# Substitutions in a minibinder against a YdhG-like protein

The surface this binder covers is a patch of helices and loops on a YdhG-like domain-containing protein from Shimia, where hydrophobic side chains lie among polar and charged ones. The binder is a 71-residue helical minibinder. All structures and binding effects here are model predictions, so experiments might show something different.

Target sequence: MPPKYPSDIETTIAGWPEAAKTCFHALRKVIFQTAASNSAVGTLEEVLKWGEPSFLTSQTRSGTTLRISWKPKTPDEIGVFVICRTDMLKQVRALYPEAFRYEGTRAAYLPLSHPIPEEAVAYLAMRAQTYHLETR

Starting binder sequence: DRRRRELRLVLRQLRLQSREIFREIRRYARSGRGNPAANRRFYDSIQTKFQILLLLYRHARHLMKRMAREA

Co-folded model of the target and the binder:
Amino acid sequence: MPPKYPSDIETTIAGWPEAAKTCFHALRKVIFQTAASNSAVGTLEEVLKWGEPSFLTSQTRSGTTLRISWKPKTPDEIGVFVICRTDMLKQVRALYPEAFRYEGTRAAYLPLSHPIPEEAVAYLAMRAQTYHLETR
Amino acid sequence: DRRRRELRLVLRQLRLQSREIFREIRRYARSGRGNPAANRRFYDSIQTKFQILLLLYRHARHLMKRMAREA
């Protein structure tokens, strides 16, 4: 079950459009469900990084940070961001070429007007959350 | 077509992941008794690989269902 928002996350997303908050809630649900499905991941820490909602495997250190952000410059999309210098999004793109609008090696964007692609989001979340287990 | 190519890539990844699971199991079996930390690392790695297989299986099934409707 996804936990209640930390207050600083709640304050940050309060300024987002309603459609962006809806997509954030859906993304958050899948991210926590994915972590719950794998005991190697443990409890996720939900914090702001650079003012953006972020999901960390702080308890186990099994993976890398996912960030979610909405930005006024791309008002009709919400972004999911991974750390740079991984090939994670390349691997996700190979299996889910139409699930996201991929930008570089860091960003996977989703339109606010459509339901999120839950299977693709779960795959991306699992790869991020277990990144260090796969490289060990 | 595009959907068929996507399905082939997913199936290839399923096969590669399965081979890695069996290779890891055999390596662990040959090493004999592991200390608790080594045992935990093995179980975590295998559990993670199985979770990835489940996601790939669901994706393959989804692609197959879409291809059947589009035919």
């Amino acid at each position: 079950m996804p936990p209640k928002y930390p207050s600083d996350i709640e304050t940050t997303i309060a300024g987002w459009p309603e459609a962006a908050k809806t997509c954030f809630h859906a993304l958050r649900k899948v991210i926590f469900q994915t972590a719950a499905s794998n005991s190697a991941v443990g409890t996720l820490e939900e914090v702001l990084k650079w003012g953006e909602p972020s999901f960390l495997t702080s308890q186990t250190r099994s993976g890398t940070t996912l960030r979610i952000s909405w930005k006024p410059k791309t008002p009709d999309e919400i972004g999911v961001f991974v750390i740079c210098r991984t090939d994670m999004l390349k691997q996700v793109r190979a299996l889910y070429p139409e699930a996201f609008r991929y930008e570089g090696t860091r960003a996977a964007y989703l339109p606010l007007s459509h339901p999120i692609p839950e299977e693709a989001v779960a795959y991306l979340a699992m790869r991020a959350q277990t990144y260090h287990l796969e490289t060990r | 077509d595009r959907r068929r190519r996507e399905l082939r890539l997913v199936l290839r990844q399923l096969r590669l992941q399965s081979r890695e699971i069996f290779r890891e199991i055999r390596r662990y079996a040959r090493s004999g008794r592991g200390n608790p930390a080594a045992n935990r690392r093995f179980y975590d790695s295998i559990q993670t690989k199985f979770q990835i297989l489940l996601l790939l299986y669901r994706h393959a099934r989804h692609l197959m269902k879409r291809m059947a409707r589009e035919a």

Each step makes one or more substitutions in the running best and compares the variant with it. The first running best is the starting design, which the model cannot place on the target with confidence.

Step 1. The substitution p.Gln13Phe puts an aromatic ring in the binder's first helix, where Gln13 has no reliable target contact. How would it change predicted engagement with the target? Result: It weakens engagement. The variant also lacks a dependable placement, so there are no contacts to explain the decline.

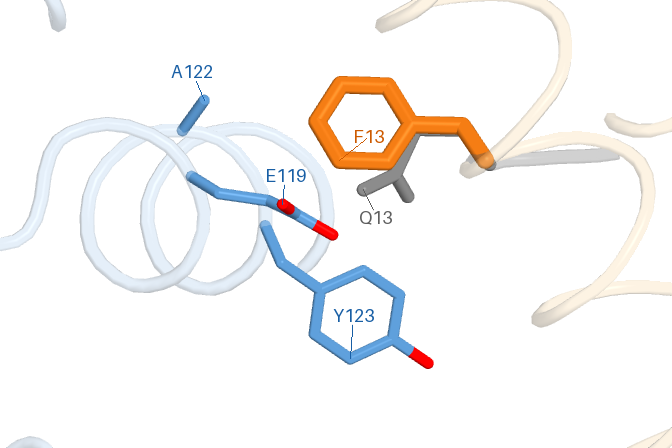
The p.Gln13Phe site near target Glu119, Ala122 and Tyr123, with the old binder laid onto the new pose, the old side chain in gray, the new in orange and target residues in blue. Each close-up shows one of several predicted models, with close polar atoms joined by dashes; only those that persist from model to model count as bonds in the text.

Step 2. Binder Leu56, in the second helix, has no established partner on the target. True or false: p.Leu56His would boost predicted affinity. Result: False; it goes down. Histidine is more polar than leucine and less inclined to form a helix, which may matter, but the docking remains uncertain.

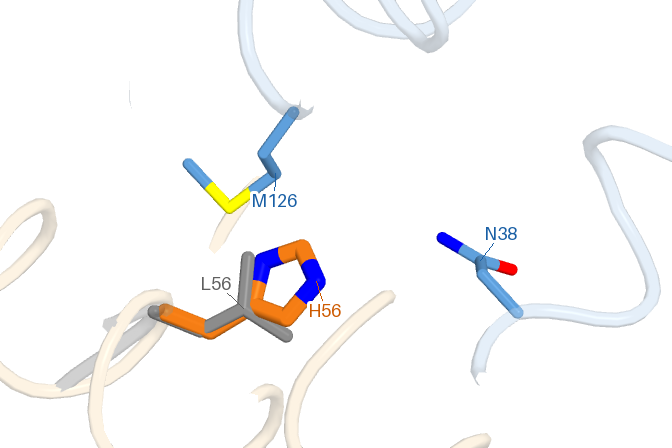
The p.Leu56His site near target Asn38 and Met126, with the old binder laid onto the new pose.

Step 3. Farther along the second helix, binder His62 is likewise without a known partner. Is modelled binding worse or better with p.His62Arg? Result: Worse. Arginine brings a long, positively charged side chain, but with no trustworthy pose the cause stays open.

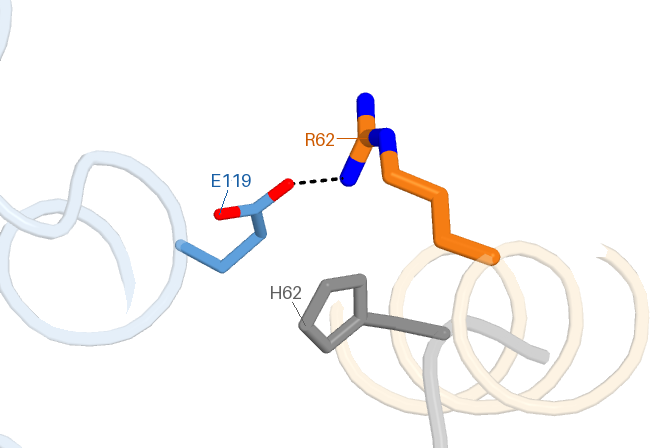
The p.His62Arg site with target Glu119.

Step 4. The pair p.Leu9Gln + p.Gln51Asn makes a first-helix position polar and shortens a second-helix side chain, neither with reliable contacts so far. Is this variant worth pursuing for binding? Result: No, it is predicted to bind worse. Its placement is still unresolved, and the effects of the two substitutions cannot be separated.

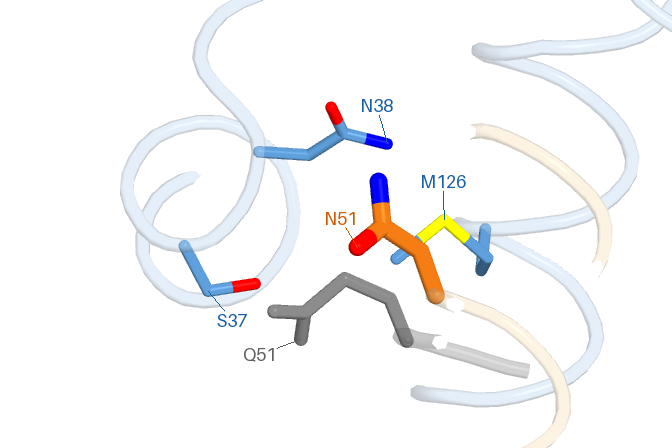
The p.Gln51Asn site with target Ser37, Asn38 and Met126.

Step 5. Binder Val10 sits in the first helix, with no contact that can yet be assigned. Is p.Val10Ala likely to make the binder stickier? Result: No, predicted binding is about the same. Ala10 makes no lasting contact with the target, and the starting design remains the running best.

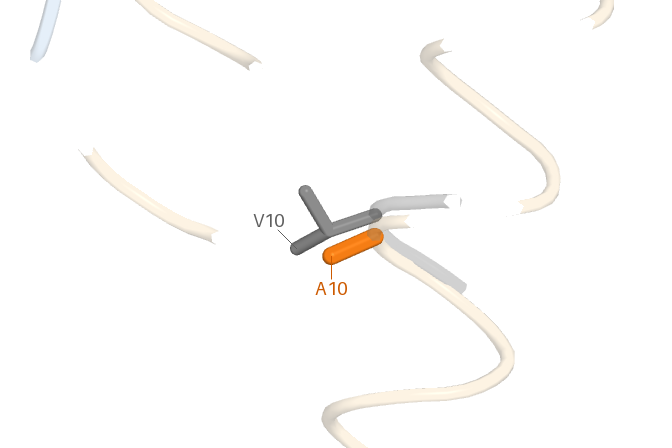
The p.Val10Ala site, with the old binder laid onto the new pose and no target residue close enough to draw.

Step 6. Near the start of the first helix, binder Arg2 and Glu6 have no defined partners. How would p.Arg2Gln + p.Glu6Lys, removing one charge and reversing another, change computed engagement? Result: It weakens engagement. The model again fails to settle on a pose, leaving the decline unexplained.

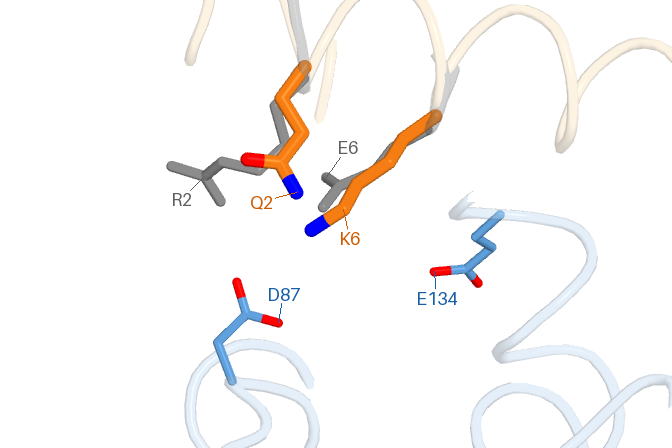
The p.Arg2Gln + p.Glu6Lys sites with target Asp87 and Glu134, the old binder laid onto the new pose.

Step 7. Binder Gln51, still without a dependable contact, is now changed on its own. True or false: p.Gln51Arg would raise expected affinity. Result: False; it falls. A longer, charged side chain may be unwelcome here, although the uncertain docking offers no structural evidence.

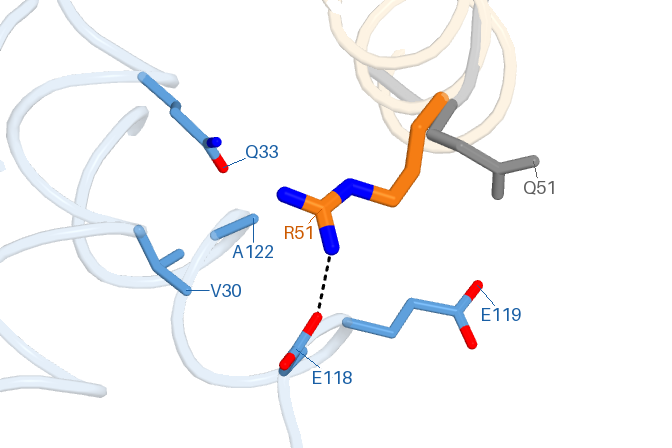
The p.Gln51Arg site near target Glu118, Glu119 and Ala122, with the old binder laid onto the new pose.

Step 8. The substitution p.Asp44Asn swaps an acid for an amide of similar size in the second helix, where Asp44 has no established contact. Is predicted binding worse or better? Result: Better. The binder now has a defined pose, with Asn44 just brushing target Ala40 and Leu133. Such light contact suggests that the gain comes from removing a negative charge beside these nonpolar residues. This variant becomes the running best.

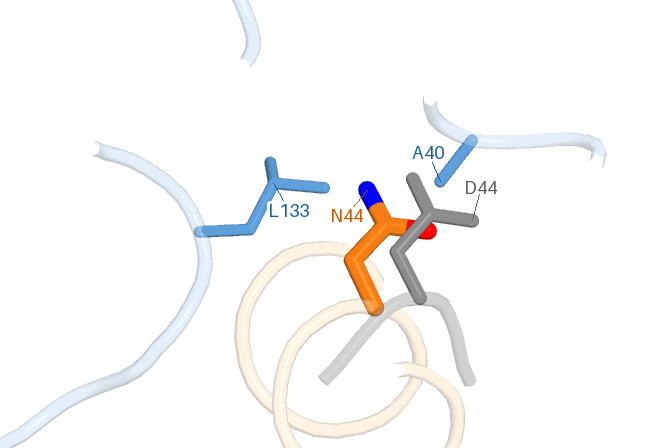
The p.Asp44Asn site with target Ala40 and Leu133.

Step 9. In the running best, binder Leu9 rests on target Pro97, and binder Gln51 lies against target Asn38 and Met126. Is p.Leu9Ala + p.Gln51Leu worth pursuing? Result: Not for binding, which is predicted to stay about level. The binder shifts, bringing Ala9 against target Glu134 and leaving Leu51 grazing target Ala122. Binder Val10 leaves target Leu95, while binder Glu24 and Ser45 lose hydrogen bonds to target Thr135. One arrangement seems to replace a comparable one, and the pair is not kept.

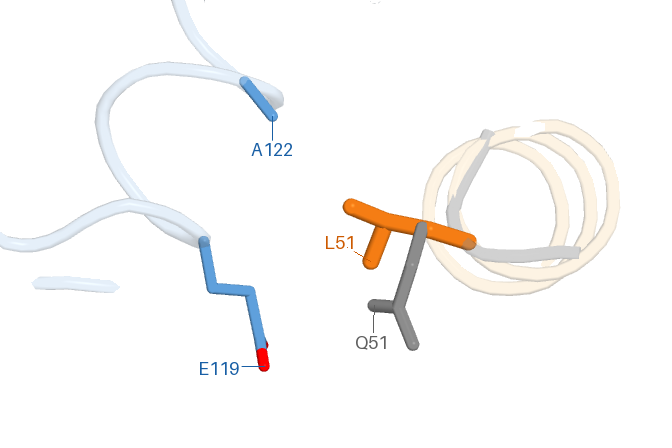
The p.Gln51Leu site with target Glu119 and Ala122, the old binder laid onto the new pose.

Step 10. Binder Lys49, in the second helix, lies along target Glu134 and hydrogen-bonds to the backbone of target Thr135. Is p.Lys49Ala likely to make the binder stickier? Result: No, it is predicted to be far less sticky. The model can no longer place the binder reliably. Alanine lacks both the reach and the charged amino group of lysine, which probably help secure this end of the interface.

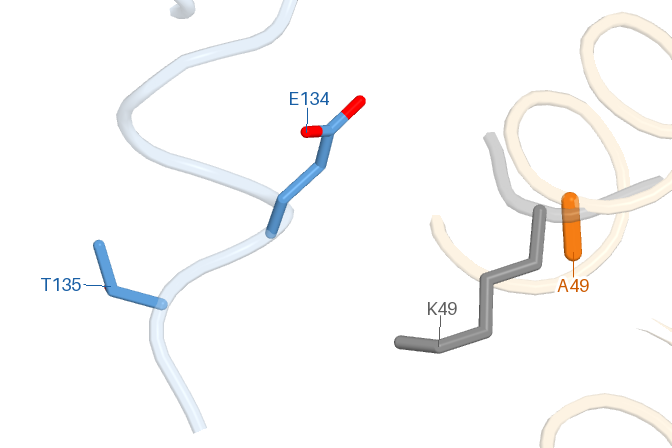
The p.Lys49Ala site with target Glu134 and Thr135.

Step 11. Binder Glu6 only skims target Tyr96. How would p.Glu6Thr change modelled engagement? Result: It strengthens engagement greatly. Thr6 sits against Tyr96, and its compact, methyl-bearing side chain plausibly suits the aromatic residue better than a long, charged one. The running best now carries p.Glu6Thr + p.Asp44Asn.

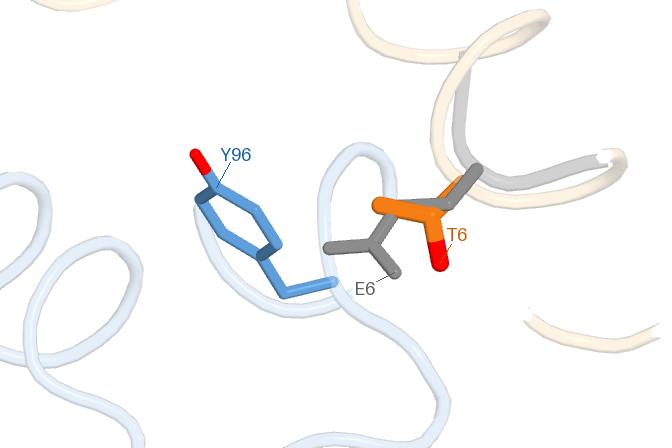
The p.Glu6Thr site with target Tyr96.

Step 12. Binder Gln13 now rests against target Leu95. True or false: in this setting, p.Gln13Phe would boost predicted affinity. Result: False; it drops sharply. The variant has no dependable pose. Phenylalanine might seem a natural partner for leucine, but its rigid ring may not fit where flexible glutamine does.

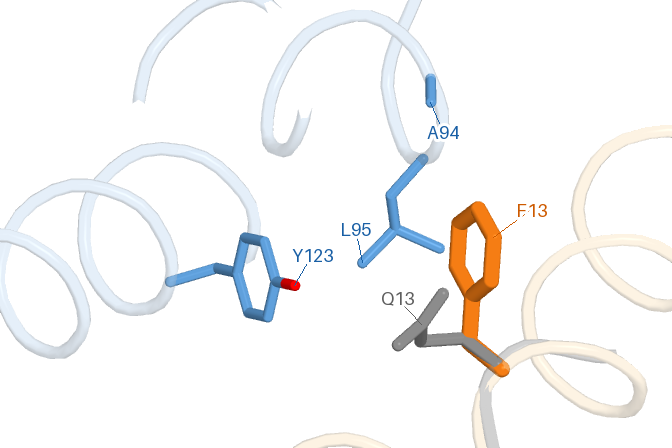
The p.Gln13Phe site with target Ala94, Leu95 and Tyr123, the variant laid onto the earlier design's pose.

Step 13. Binder Glu24, in the first helix, hydrogen-bonds to target Thr135, while binder Gln51 contacts target Asn38 and Met126. Is computed binding worse or better with p.Glu24Asp + p.Gln51Asp? Result: Worse. Asp51 stays against Met126 and gains a hydrogen bond to Asn38, but Asp24 holds no steady contact, and binder Lys49 loses its bond to the Thr135 backbone. The shorter reach at 24, a charge beside methionine at 51, or both could be responsible.

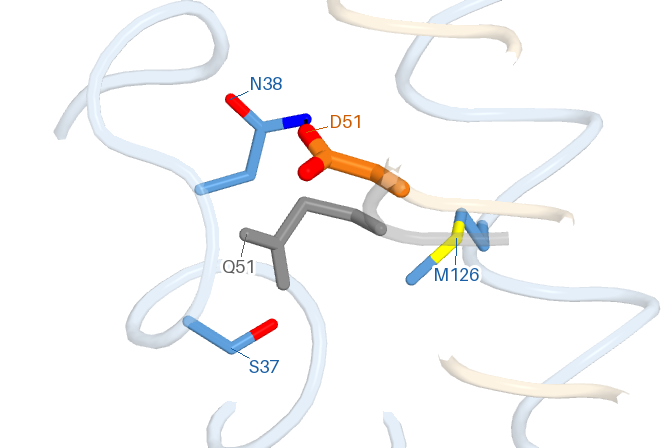
The p.Gln51Asp site with target Ser37, Asn38 and Met126.

Step 14. Binder Ser45, in the second helix, hydrogen-bonds to target Thr135, including its backbone. Binder Lys49 also bonds to that backbone and lies along target Glu134. Is p.Ser45Asp + p.Lys49Leu worth pursuing? Result: No, it is predicted to bind far worse. No reliable pose survives. Adding an acid and removing a base near Glu134 probably disfavors this region. Step 10 suggests that losing lysine could be enough, so the role of Asp45 is unclear.

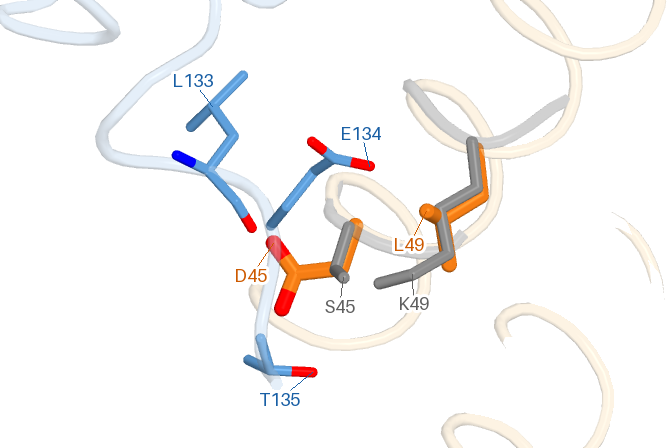
The p.Ser45Asp + p.Lys49Leu sites with target Leu133, Glu134 and Thr135, the variant laid onto the earlier design's pose.

Step 15. Binder Gln51 contacts target Asn38 and Met126, and one turn along the helix, Leu55 lies on target Ala122, Tyr123 and Met126. Is p.Gln51Leu + p.Leu55Met likely to make the binder stickier? Result: Yes, it is predicted to be stickier. Both positions keep their partners. Binder Gln47 gains hydrogen bonds to target Asn38 and Ser39, and binder Ile52 meets target Tyr123, while binder Glu24 and Ser45 give up their bonds to target Thr135. Nonpolar leucine and pliable methionine may fit the target helix more closely, though neither can be credited alone. Both join the running best.

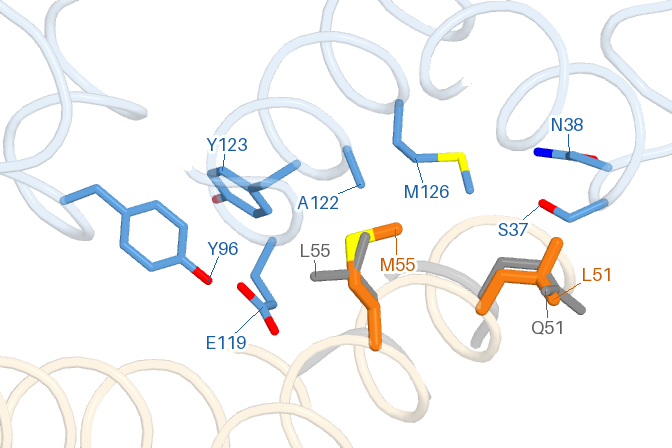
The p.Gln51Leu + p.Leu55Met sites with target Asn38, Ala122, Tyr123 and Met126.

Step 16. In the updated running best, binder Gln13 still touches target Leu95. How would p.Gln13Phe change predicted engagement now? Result: It weakens engagement severely. As in step 12, the model loses confidence in the pose. The repeat supports the inference that this position has too little room for an aromatic ring.

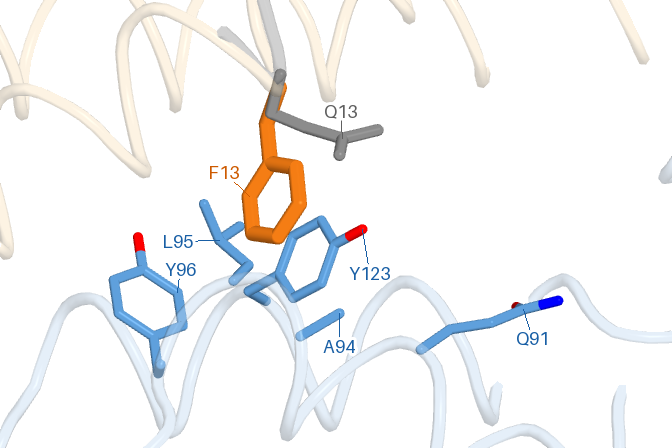
The p.Gln13Phe site with target Ala94, Leu95, Tyr96 and Tyr123, the variant laid onto the earlier design's pose.

Step 17. Binder Leu54, in the second helix, makes no persistent contact with the target. True or false: p.Leu54Met would boost expected affinity. Result: False; it stays about level. Met54 does not engage the target either, so this conservative exchange probably has little to act on. The running best keeps leucine.

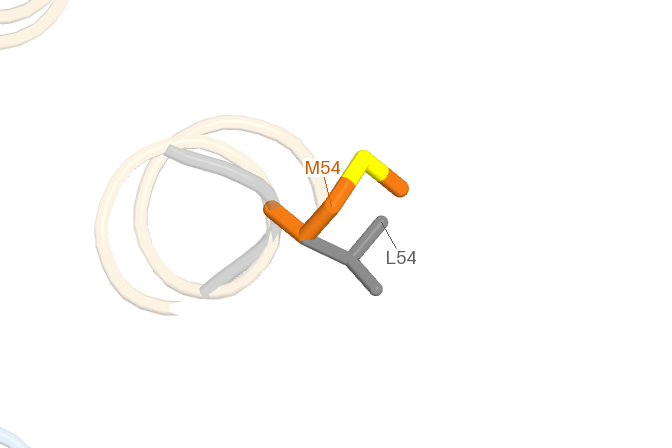
The p.Leu54Met site, with no target residue close enough to draw.

Step 18. Binder Thr48, in the second helix, hydrogen-bonds to target Asn38 and presses against target Thr130. Is predicted binding worse or better with p.Thr48Ile? Result: Far worse. Ile48 touches target Thr130, Leu133 and Glu134 but has no hydroxyl to offer Asn38. Binder Gln47 also loses its bonds to target Asn38 and Ser39, and binder Asn44 leaves target Ala40. The added hydrophobic contact apparently cannot make up for the disrupted polar network.

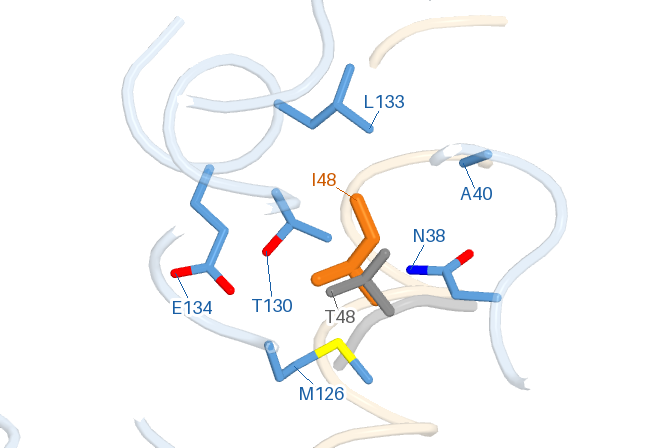
The p.Thr48Ile site with target Asn38, Thr130, Leu133 and Glu134.

The best design overall comes from step 15 and carries p.Glu6Thr + p.Asp44Asn + p.Gln51Leu + p.Leu55Met. It is predicted to bind far better than the starting design, and its interface is modelled with confidence.

Final binder sequence: DRRRRTLRLVLRQLRLQSREIFREIRRYARSGRGNPAANRRFYNSIQTKFLILLMLYRHARHLMKRMAREA

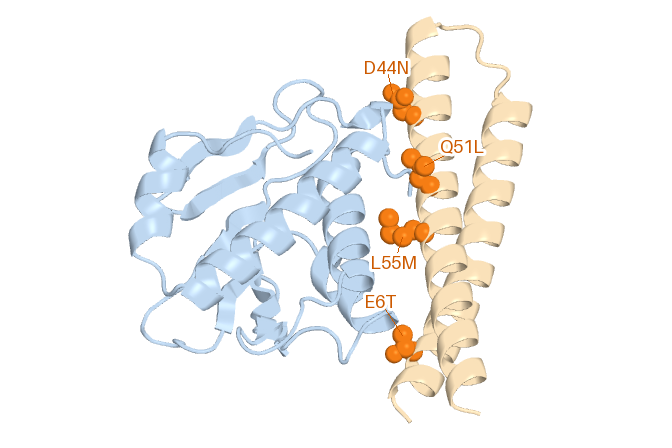
The whole final complex, with the target in pale blue, the binder in pale orange and side chains that differ from the start as orange spheres.

What does this target want from a binder? Along the first helix, the predictions favor mostly modest, uncharged side chains facing target Leu95, Tyr96 and Pro97. Binder Thr6 meets Tyr96, Leu9 covers Leu95 and Pro97, and Val10 and Gln13 also contact Leu95. At the edge, positively charged binder Arg2 and Arg5 form salt bridges with target Glu98.

Along the second helix, the predictions favor a hydrophobic patch with polar borders. Binder Leu51, Ile52 and Met55 together cover target Ala122, Tyr123 and Met126. On one side, binder His59 hydrogen-bonds to target Tyr96 and lies against target Glu119. On the other, binder Gln47 bonds to target Asn38 and Ser39, Thr48 offers Asn38 a small hydroxyl-bearing side chain, and neutral Asn44 rests on target Ala40.

The predictions argue against phenylalanine at binder position 13, isoleucine at 48, and a return to acidic residues at 6 or 44. They also favor keeping Lys49: both variants lacking it lose their pose, although it is not among the final design's main contacts. Charged residues at 51 look unpromising, on less direct evidence. Above all, the predictions favor adding hydrophobic contact only where it fits and leaves the hydrogen bonds around target Asn38 intact.